A binder at this site on a TPM domain-containing protein from Bacteroidota faces a mixed surface, where acidic and basic side chains lie close to nonpolar ones. It has to cover the nonpolar parts while offering partners to the polar groups it takes out of water. Nothing here is measured: structures and outcomes alike are predictions.

Target sequence: MAKDSLTEQERKAVIAAIEDAELATSGEIRVHLESHCKGDHLDRAAELFTMLKMHKTELRNGVLFYLALKDHKFAILGDKGINEKVPDHFWEDIRDHMQGLFREGKLAQGLSEGIRMAGEQLKAHFPYQKNDRNELSDDISFGQ

Starting nanobody: EVQLVESGGGLVQAGGSLRLSCVASGITFRNFEQAWYRQPPGNERDWVATILGGSTKYADSVKGRFTVSRDNAKNTLYLQMNSLEPEDTATYYCWDDYNEIWGQGTLVTVSS

The predicted pose of the binder on its target:
Amino acid sequence: MAKDSLTEQERKAVIAAIEDAELATSGEIRVHLESHCKGDHLDRAAELFTMLKMHKTELRNGVLFYLALKDHKFAILGDKGINEKVPDHFWEDIRDHMQGLFREGKLAQGLSEGIRMAGEQLKAHFPYQKNDRNELSDDISFGQ
Amino acid sequence: EVQLVESGGGLVQAGGSLRLSCVASGITFRNFEQAWYRQPPGNERDWVATILGGSTKYADSVKGRFTVSRDNAKNTLYLQMNSLEPEDTATYYCWDDYNEIWGQGTLVTVSS
């Protein structure tokens, strides 16, 4: 199952990367892992983005990292707010970086580094507000 | 330009069928949430059907008669309306939840 693709230590490392990336921003980052996606992985990522209510942030600054592990496919979806502010090819550059690490069998490292890169843009464009209460769990969700 | 354009409305006799289309341009539907709403003459806009990924939901008044579907390759949302009744007379609107965009509407008139 997709849950077994990371050890407990690796899951904690990825969660720590999410928490660190969110520390100075109002943006939200989520990771969703599953074994397979039927059909287009960008379509599946859009479905999950909606199911996880990631488009419901006030500033439209949610970011989803989606992986179909056994299909060797993944997607990064930023919401409209962050997409308007990132440099050209930013998501492609993160994807290429993560893909390189995944091909070396470094799943947790790839996720953690992609999250850090997204977090830098979230921090730059959506700095943490004094009244921003971020009490939600930054846990990884699993399909299948 | 970002827009949703509905088509396929018209006059049909009770018991008949129509298929509505909603073509998106400037955005891509993907498997985000889309919906059909309708506004009967002189009334508020009512929810009709929703599609999210492979899941669909319907208002009780249309369940079993209407089918929502989406063709991602054509970037088009459909509403198949069967066994139409005069109470189905309304302007039908396409809604994309992710982008928060309405279409312009297409009028369906069901005659008795």

Numbering is sequential along each chain, not by an antibody scheme. At the outset, the binder's CDR1 lies against a target helix, with R30 forming a salt bridge to target D43, while CDR3 reaches target loop residues H55, R60 and D79. This design is the current lead, and each variant is built on whichever design holds that place.

N31K+L52V is worth a look because it severely impairs predicted binding. In the lead, binder N31 in CDR1 rests against target D43 and E47, and binder L52 in CDR2 against target T50. The variant cannot be placed reliably, so neither swap can be singled out, and both are dropped.

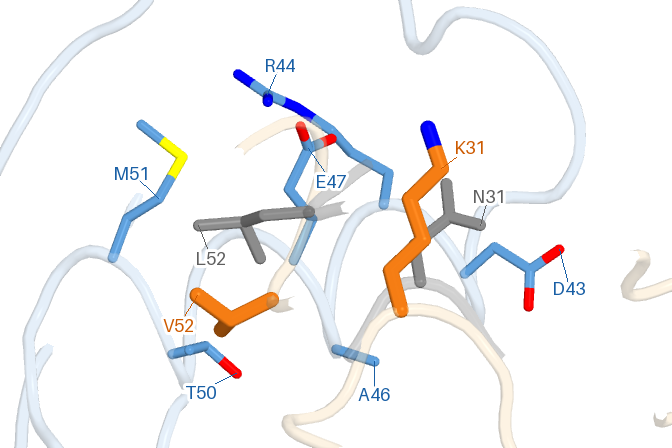
N31K+L52V near target D43, E47 and T50, with old side chains in gray, new ones in orange and target residues in blue. These views use one predicted model apiece and draw its polar contacts as dashes; some don't hold up in repeat predictions, and the text doesn't count them.

With F32L+E33D in place, the binder is predicted to fall far short of the current lead. In CDR1, F32 covers target A46, F49 and L77, while E33 only grazes target T50. Smaller side chains may leave this patch underfilled, but there is no trustworthy pose to check.

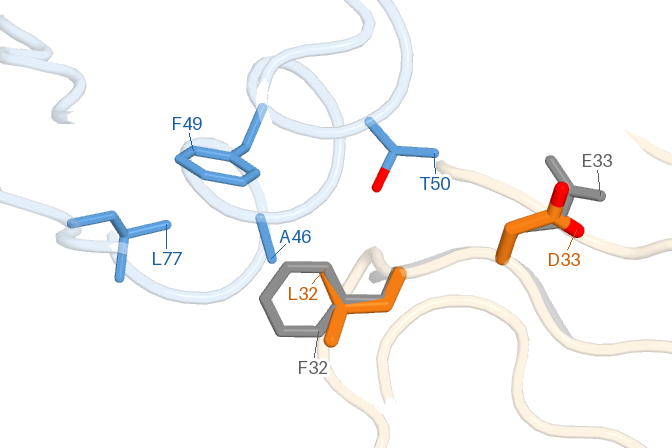
F32L+E33D laid onto the earlier pose, with target A46, F49, T50 and L77.

Consider N31A+F32Y. Predicted affinity drops far below the current lead's. Alanine removes the amide lying against target D43 and E47, and tyrosine adds a hydroxyl to the ring beside target L77. The resulting arrangement is too uncertain to explain the loss.

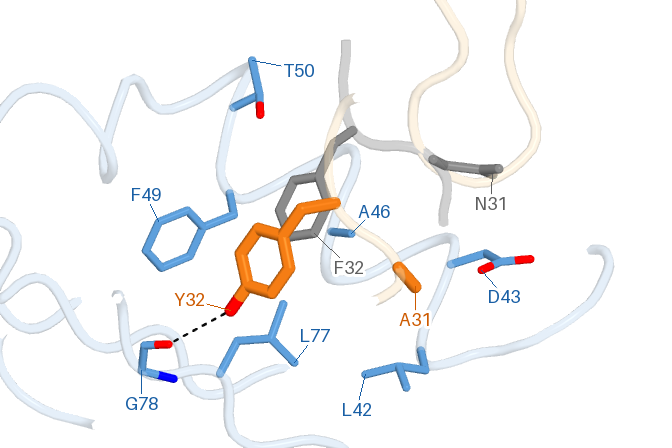
N31A+F32Y with target D43, A46, F49, L77 and G78.

The outcome of Y98H is a large loss of predicted binding. Binder Y98 in CDR3 contacts target F49 and hydrogen-bonds to target D79, with a backbone hydrogen bond to target R60. Histidine yields no dependable pose; its shorter, more polar side chain probably cannot span the same site.

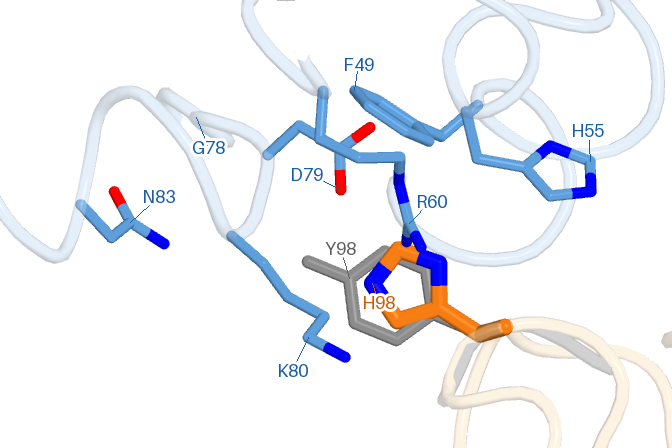
Y98H laid onto the earlier pose, with target F49, R60 and D79.

F32Y+L52S produces tighter predicted binding and becomes the current lead. Binder Y32 stays against target F49 and L77 and adds a hydrogen bond to the backbone of target G78. Binder S52 keeps leucine's contact with target T50 and hydrogen-bonds to both T50 and the A46 backbone. Both new hydroxyls plausibly find partners, though their contributions are not separated.

The pose also shifts. Binder R30 loses target L42 and D43, salt bridge included, while binder N31 gains a hydrogen bond to D43. Binder S55 meets target E47, and binder D97 gains a backbone hydrogen bond to target R60. Since F32Y also appears in a losing pair, its companion swap evidently matters.

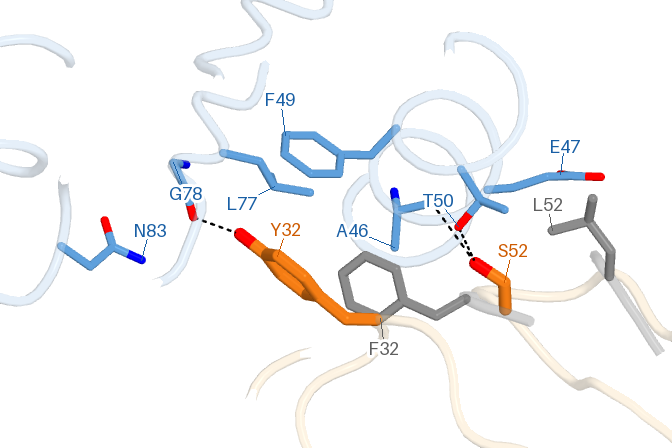
F32Y+L52S with target A46, F49, T50, L77 and G78.

D97Q is worth a look because it hardly moves predicted binding. This CDR3 swap trades a salt bridge and backbone hydrogen bond to target R60 for contact with target H55, and binder N31, Y32 and S52 lose some contact too. Binder Y98 picks up a backbone hydrogen bond to R60, which may compensate. The lead keeps D97.

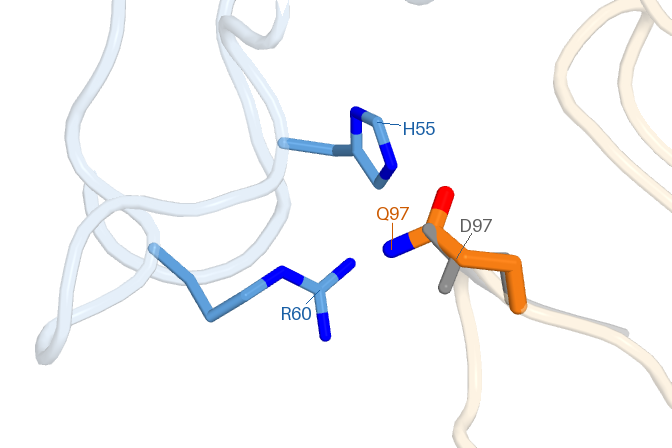
D97Q with target H55 and R60.

With E33D+Y98F in place, the modelled binder badly underperforms the current lead. Binder Y98 now lies against target D79 and K80 and hydrogen-bonds to target N83, while binder E33 only brushes target T50 and H55. Losing the tyrosine hydroxyl is a plausible cause, but no reliable pose emerges, and E33D could also be responsible.

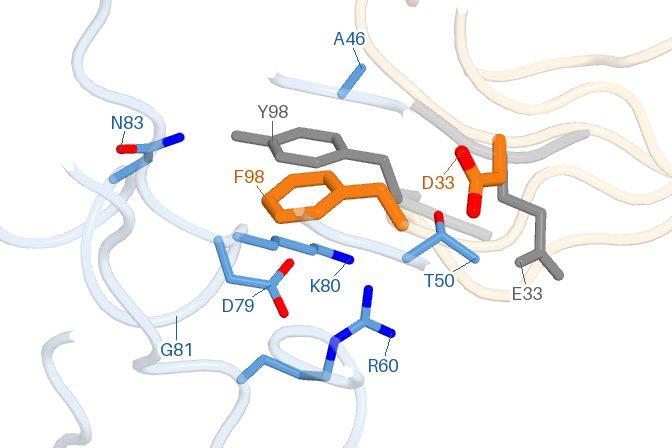
E33D+Y98F laid onto the earlier pose, with target T50, D79, K80 and N83.

Consider S52V. Predicted affinity rises, and this variant becomes the current lead. Valine gives up serine's hydrogen bonds to target A46 and T50 and settles against A46, a natural partner for a small nonpolar group. Nearby, binder G54 and S55 gain backbone hydrogen bonds to target E47, and the S55 side chain bonds to it as well. The benefit may therefore come from how valine seats the rest of CDR2 on the helix.

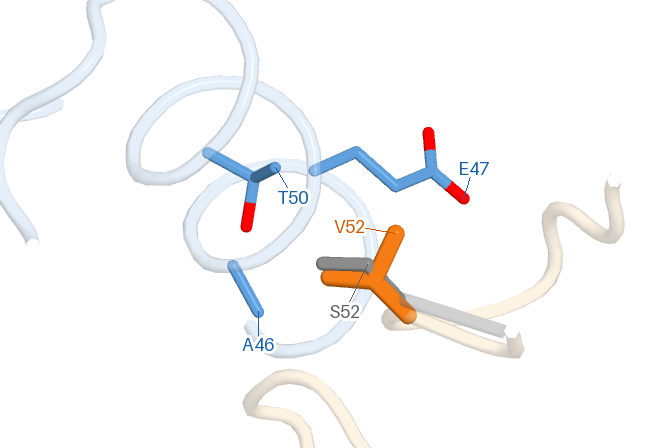
S52V with target A46, E47 and T50.

The outcome of N31K is a loss of predicted binding. Lysine might seem suited to target D43, yet it forms no salt bridge and lies against target L42 and A46 instead. Giving up asparagine's hydrogen bond to D43 is a likely cost in this setting, and N31 stays.

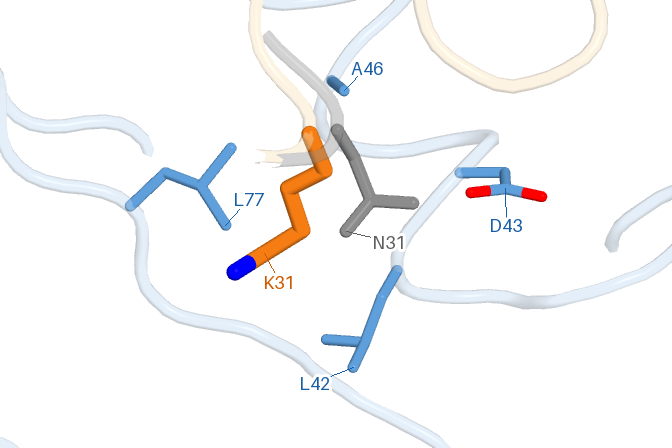
N31K with target L42, D43 and A46.

N31K+D97Q produces predicted binding about equivalent to the current lead's and is not kept. Binder K31 loses target D43 and scarcely reaches target A46. Binder Q97 leaves target R60 for H55, while binder Y98 gains a backbone hydrogen bond to R60 and binder E100 stops packing against it. D97Q seems to offset the lysine's penalty, but the contacts do not show how.

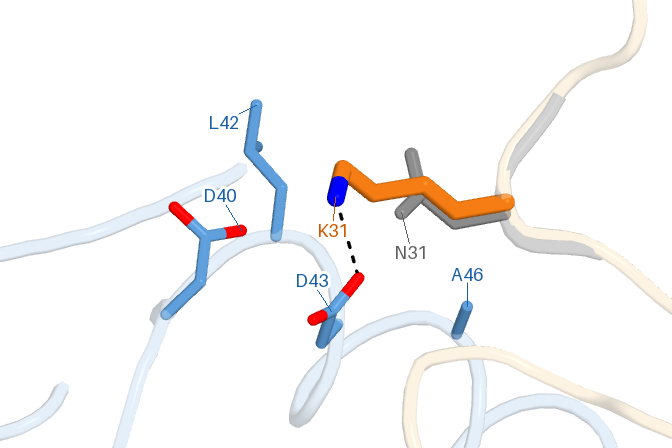
N31K with target D40, L42, D43 and A46.

V52I+S55L is worth a look because it impairs predicted binding. Binder I52 touches target T50 in place of A46. Binder L55 still rests on target E47 but loses both the side-chain and backbone hydrogen bonds. A hydrocarbon is a poor partner for that carboxylate, although the extra bulk at binder position 52 may also contribute.

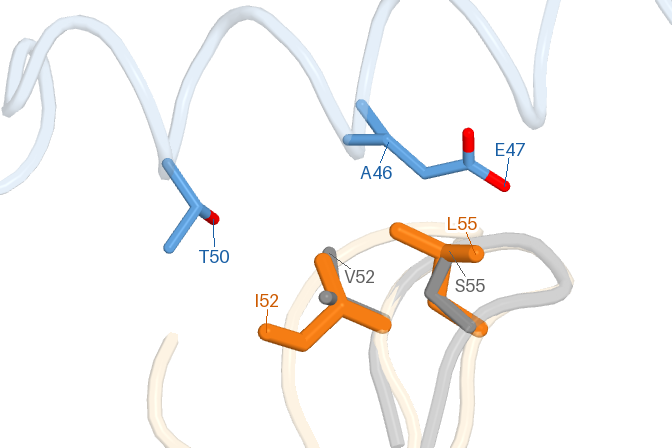
V52I+S55L with target A46, E47 and T50.

With Y32F+G54L in place, the binder is predicted to trail the current lead by a wide margin. Binder F32 loses the hydrogen bond to target G78 and only skims A46, L77 and G78. Binder L54 keeps the backbone bond to target E47 and adds contact with target D43. The missing hydroxyl may loosen the ring, and leucine may strain a loop that suits glycine.

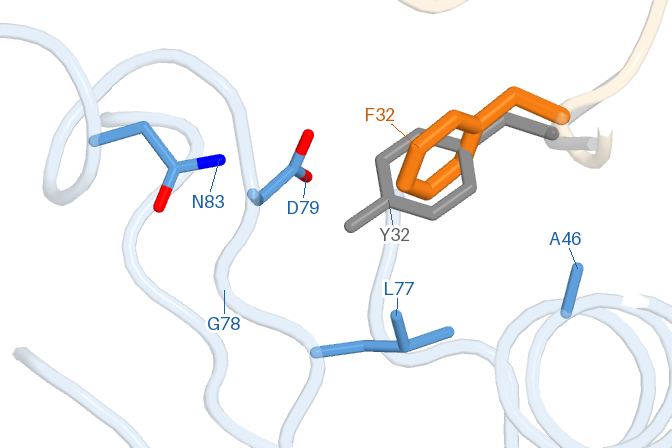
Y32F with target A46, L77 and G78.

Consider N31E+Y98S. Expected affinity falls steeply, and the variant has no credible pose. Glutamate would bring negative charge toward target D43, while serine is probably too short to replace tyrosine against target D79, K80 and N83. Either could account for the drop.

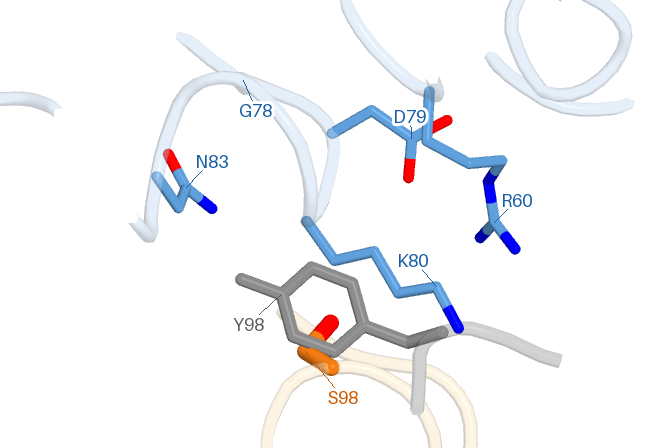
Y98S with target R60, D79, K80 and N83.

The outcome of D97Q, now alone on the lead carrying V52, is no real change in predicted binding. Glutamine again exchanges the bonds to target R60 for contact with target H55. Binder Y98 takes up a backbone hydrogen bond to R60, and binder E100 loses its packing there. The D97 salt bridge appears replaceable, but the lead is unchanged.

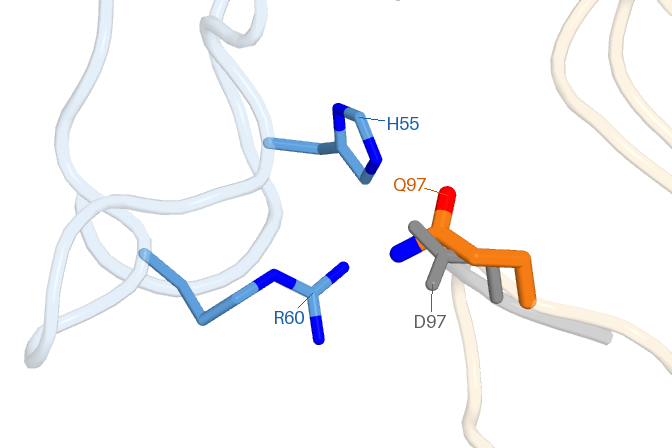
D97Q beside target H55 and R60.

E33Y+D97L produces far looser predicted binding than the current lead. Binder position 33, only marginally in touch with target T50 and H55, receives a bulky ring, and leucine removes an acidic partner of target R60. Since glutamine is tolerated at binder position 97, losing that charge alone is an unlikely explanation. Without a reliable pose, the cause stays open.

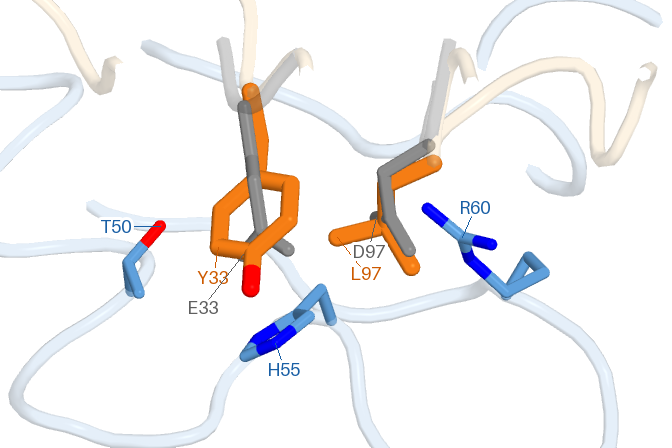
E33Y+D97L laid onto the earlier pose, with target T50, H55 and R60.

Y32F+S55Y is worth a look because it weakens predicted binding. Binder F32 sits against target F49 and L77 but has no hydroxyl for the G78 backbone. Binder Y55 touches target E47 without serine's hydrogen bonds. Binder V52 gains contact with target E47 and T50, apparently too little to repay the lost polar interactions.

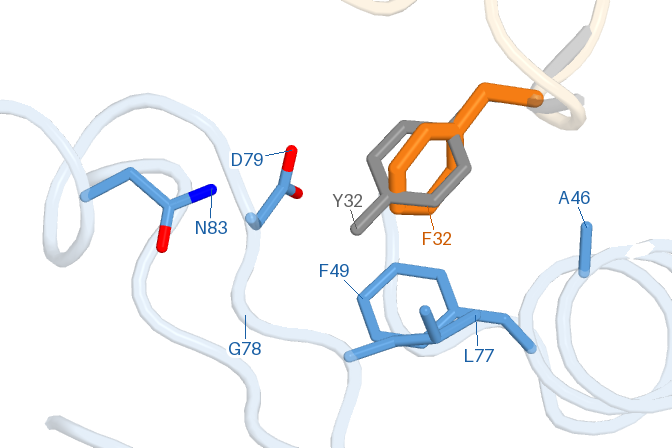
Y32F with target A46, F49, L77 and G78.

The best design overall is F32Y+L52V relative to the start, with valine reached by way of serine. Its predicted binding is far better than the starting nanobody's, and its interface is modelled with moderate confidence.

Final sequence: EVQLVESGGGLVQAGGSLRLSCVASGITFRNYEQAWYRQPPGNERDWVATIVGGSTKYADSVKGRFTVSRDNAKNTLYLQMNSLEPEDTATYYCWDDYNEIWGQGTLVTVSS

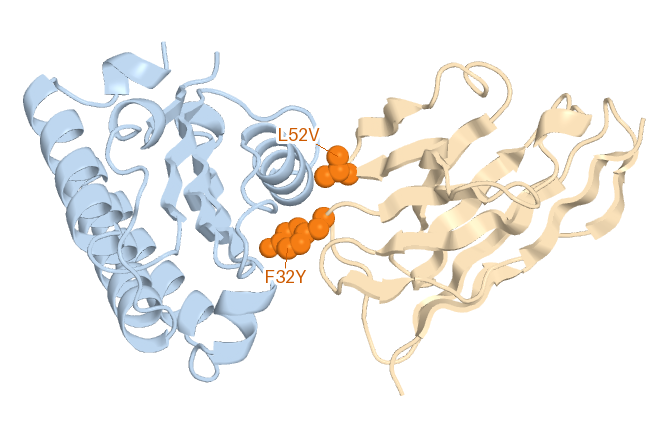
The final complex, with the target in pale blue, the binder in pale orange and side chains that differ from the start as orange spheres.

The predictions favor a binder that meets the target helix with compact side chains: N31 hydrogen-bonding to target D43, V52 against target A46, and G54 and S55 bonding to target E47. They favor tyrosine where packing and a hydrogen bond are available together, with binder Y32 at target L77 and G78, and binder Y98 at target D79, K80 and N83. Binder D97 and E100 pair with target R60, although glutamine serves about as well at 97.

On the binder, they argue against histidine at 98 and against lysine at 31 as a lone swap. Bulky residues at 54 or 55, removal of either tyrosine hydroxyl and replacement of E33 also look best avoided, though that evidence comes only from paired swaps.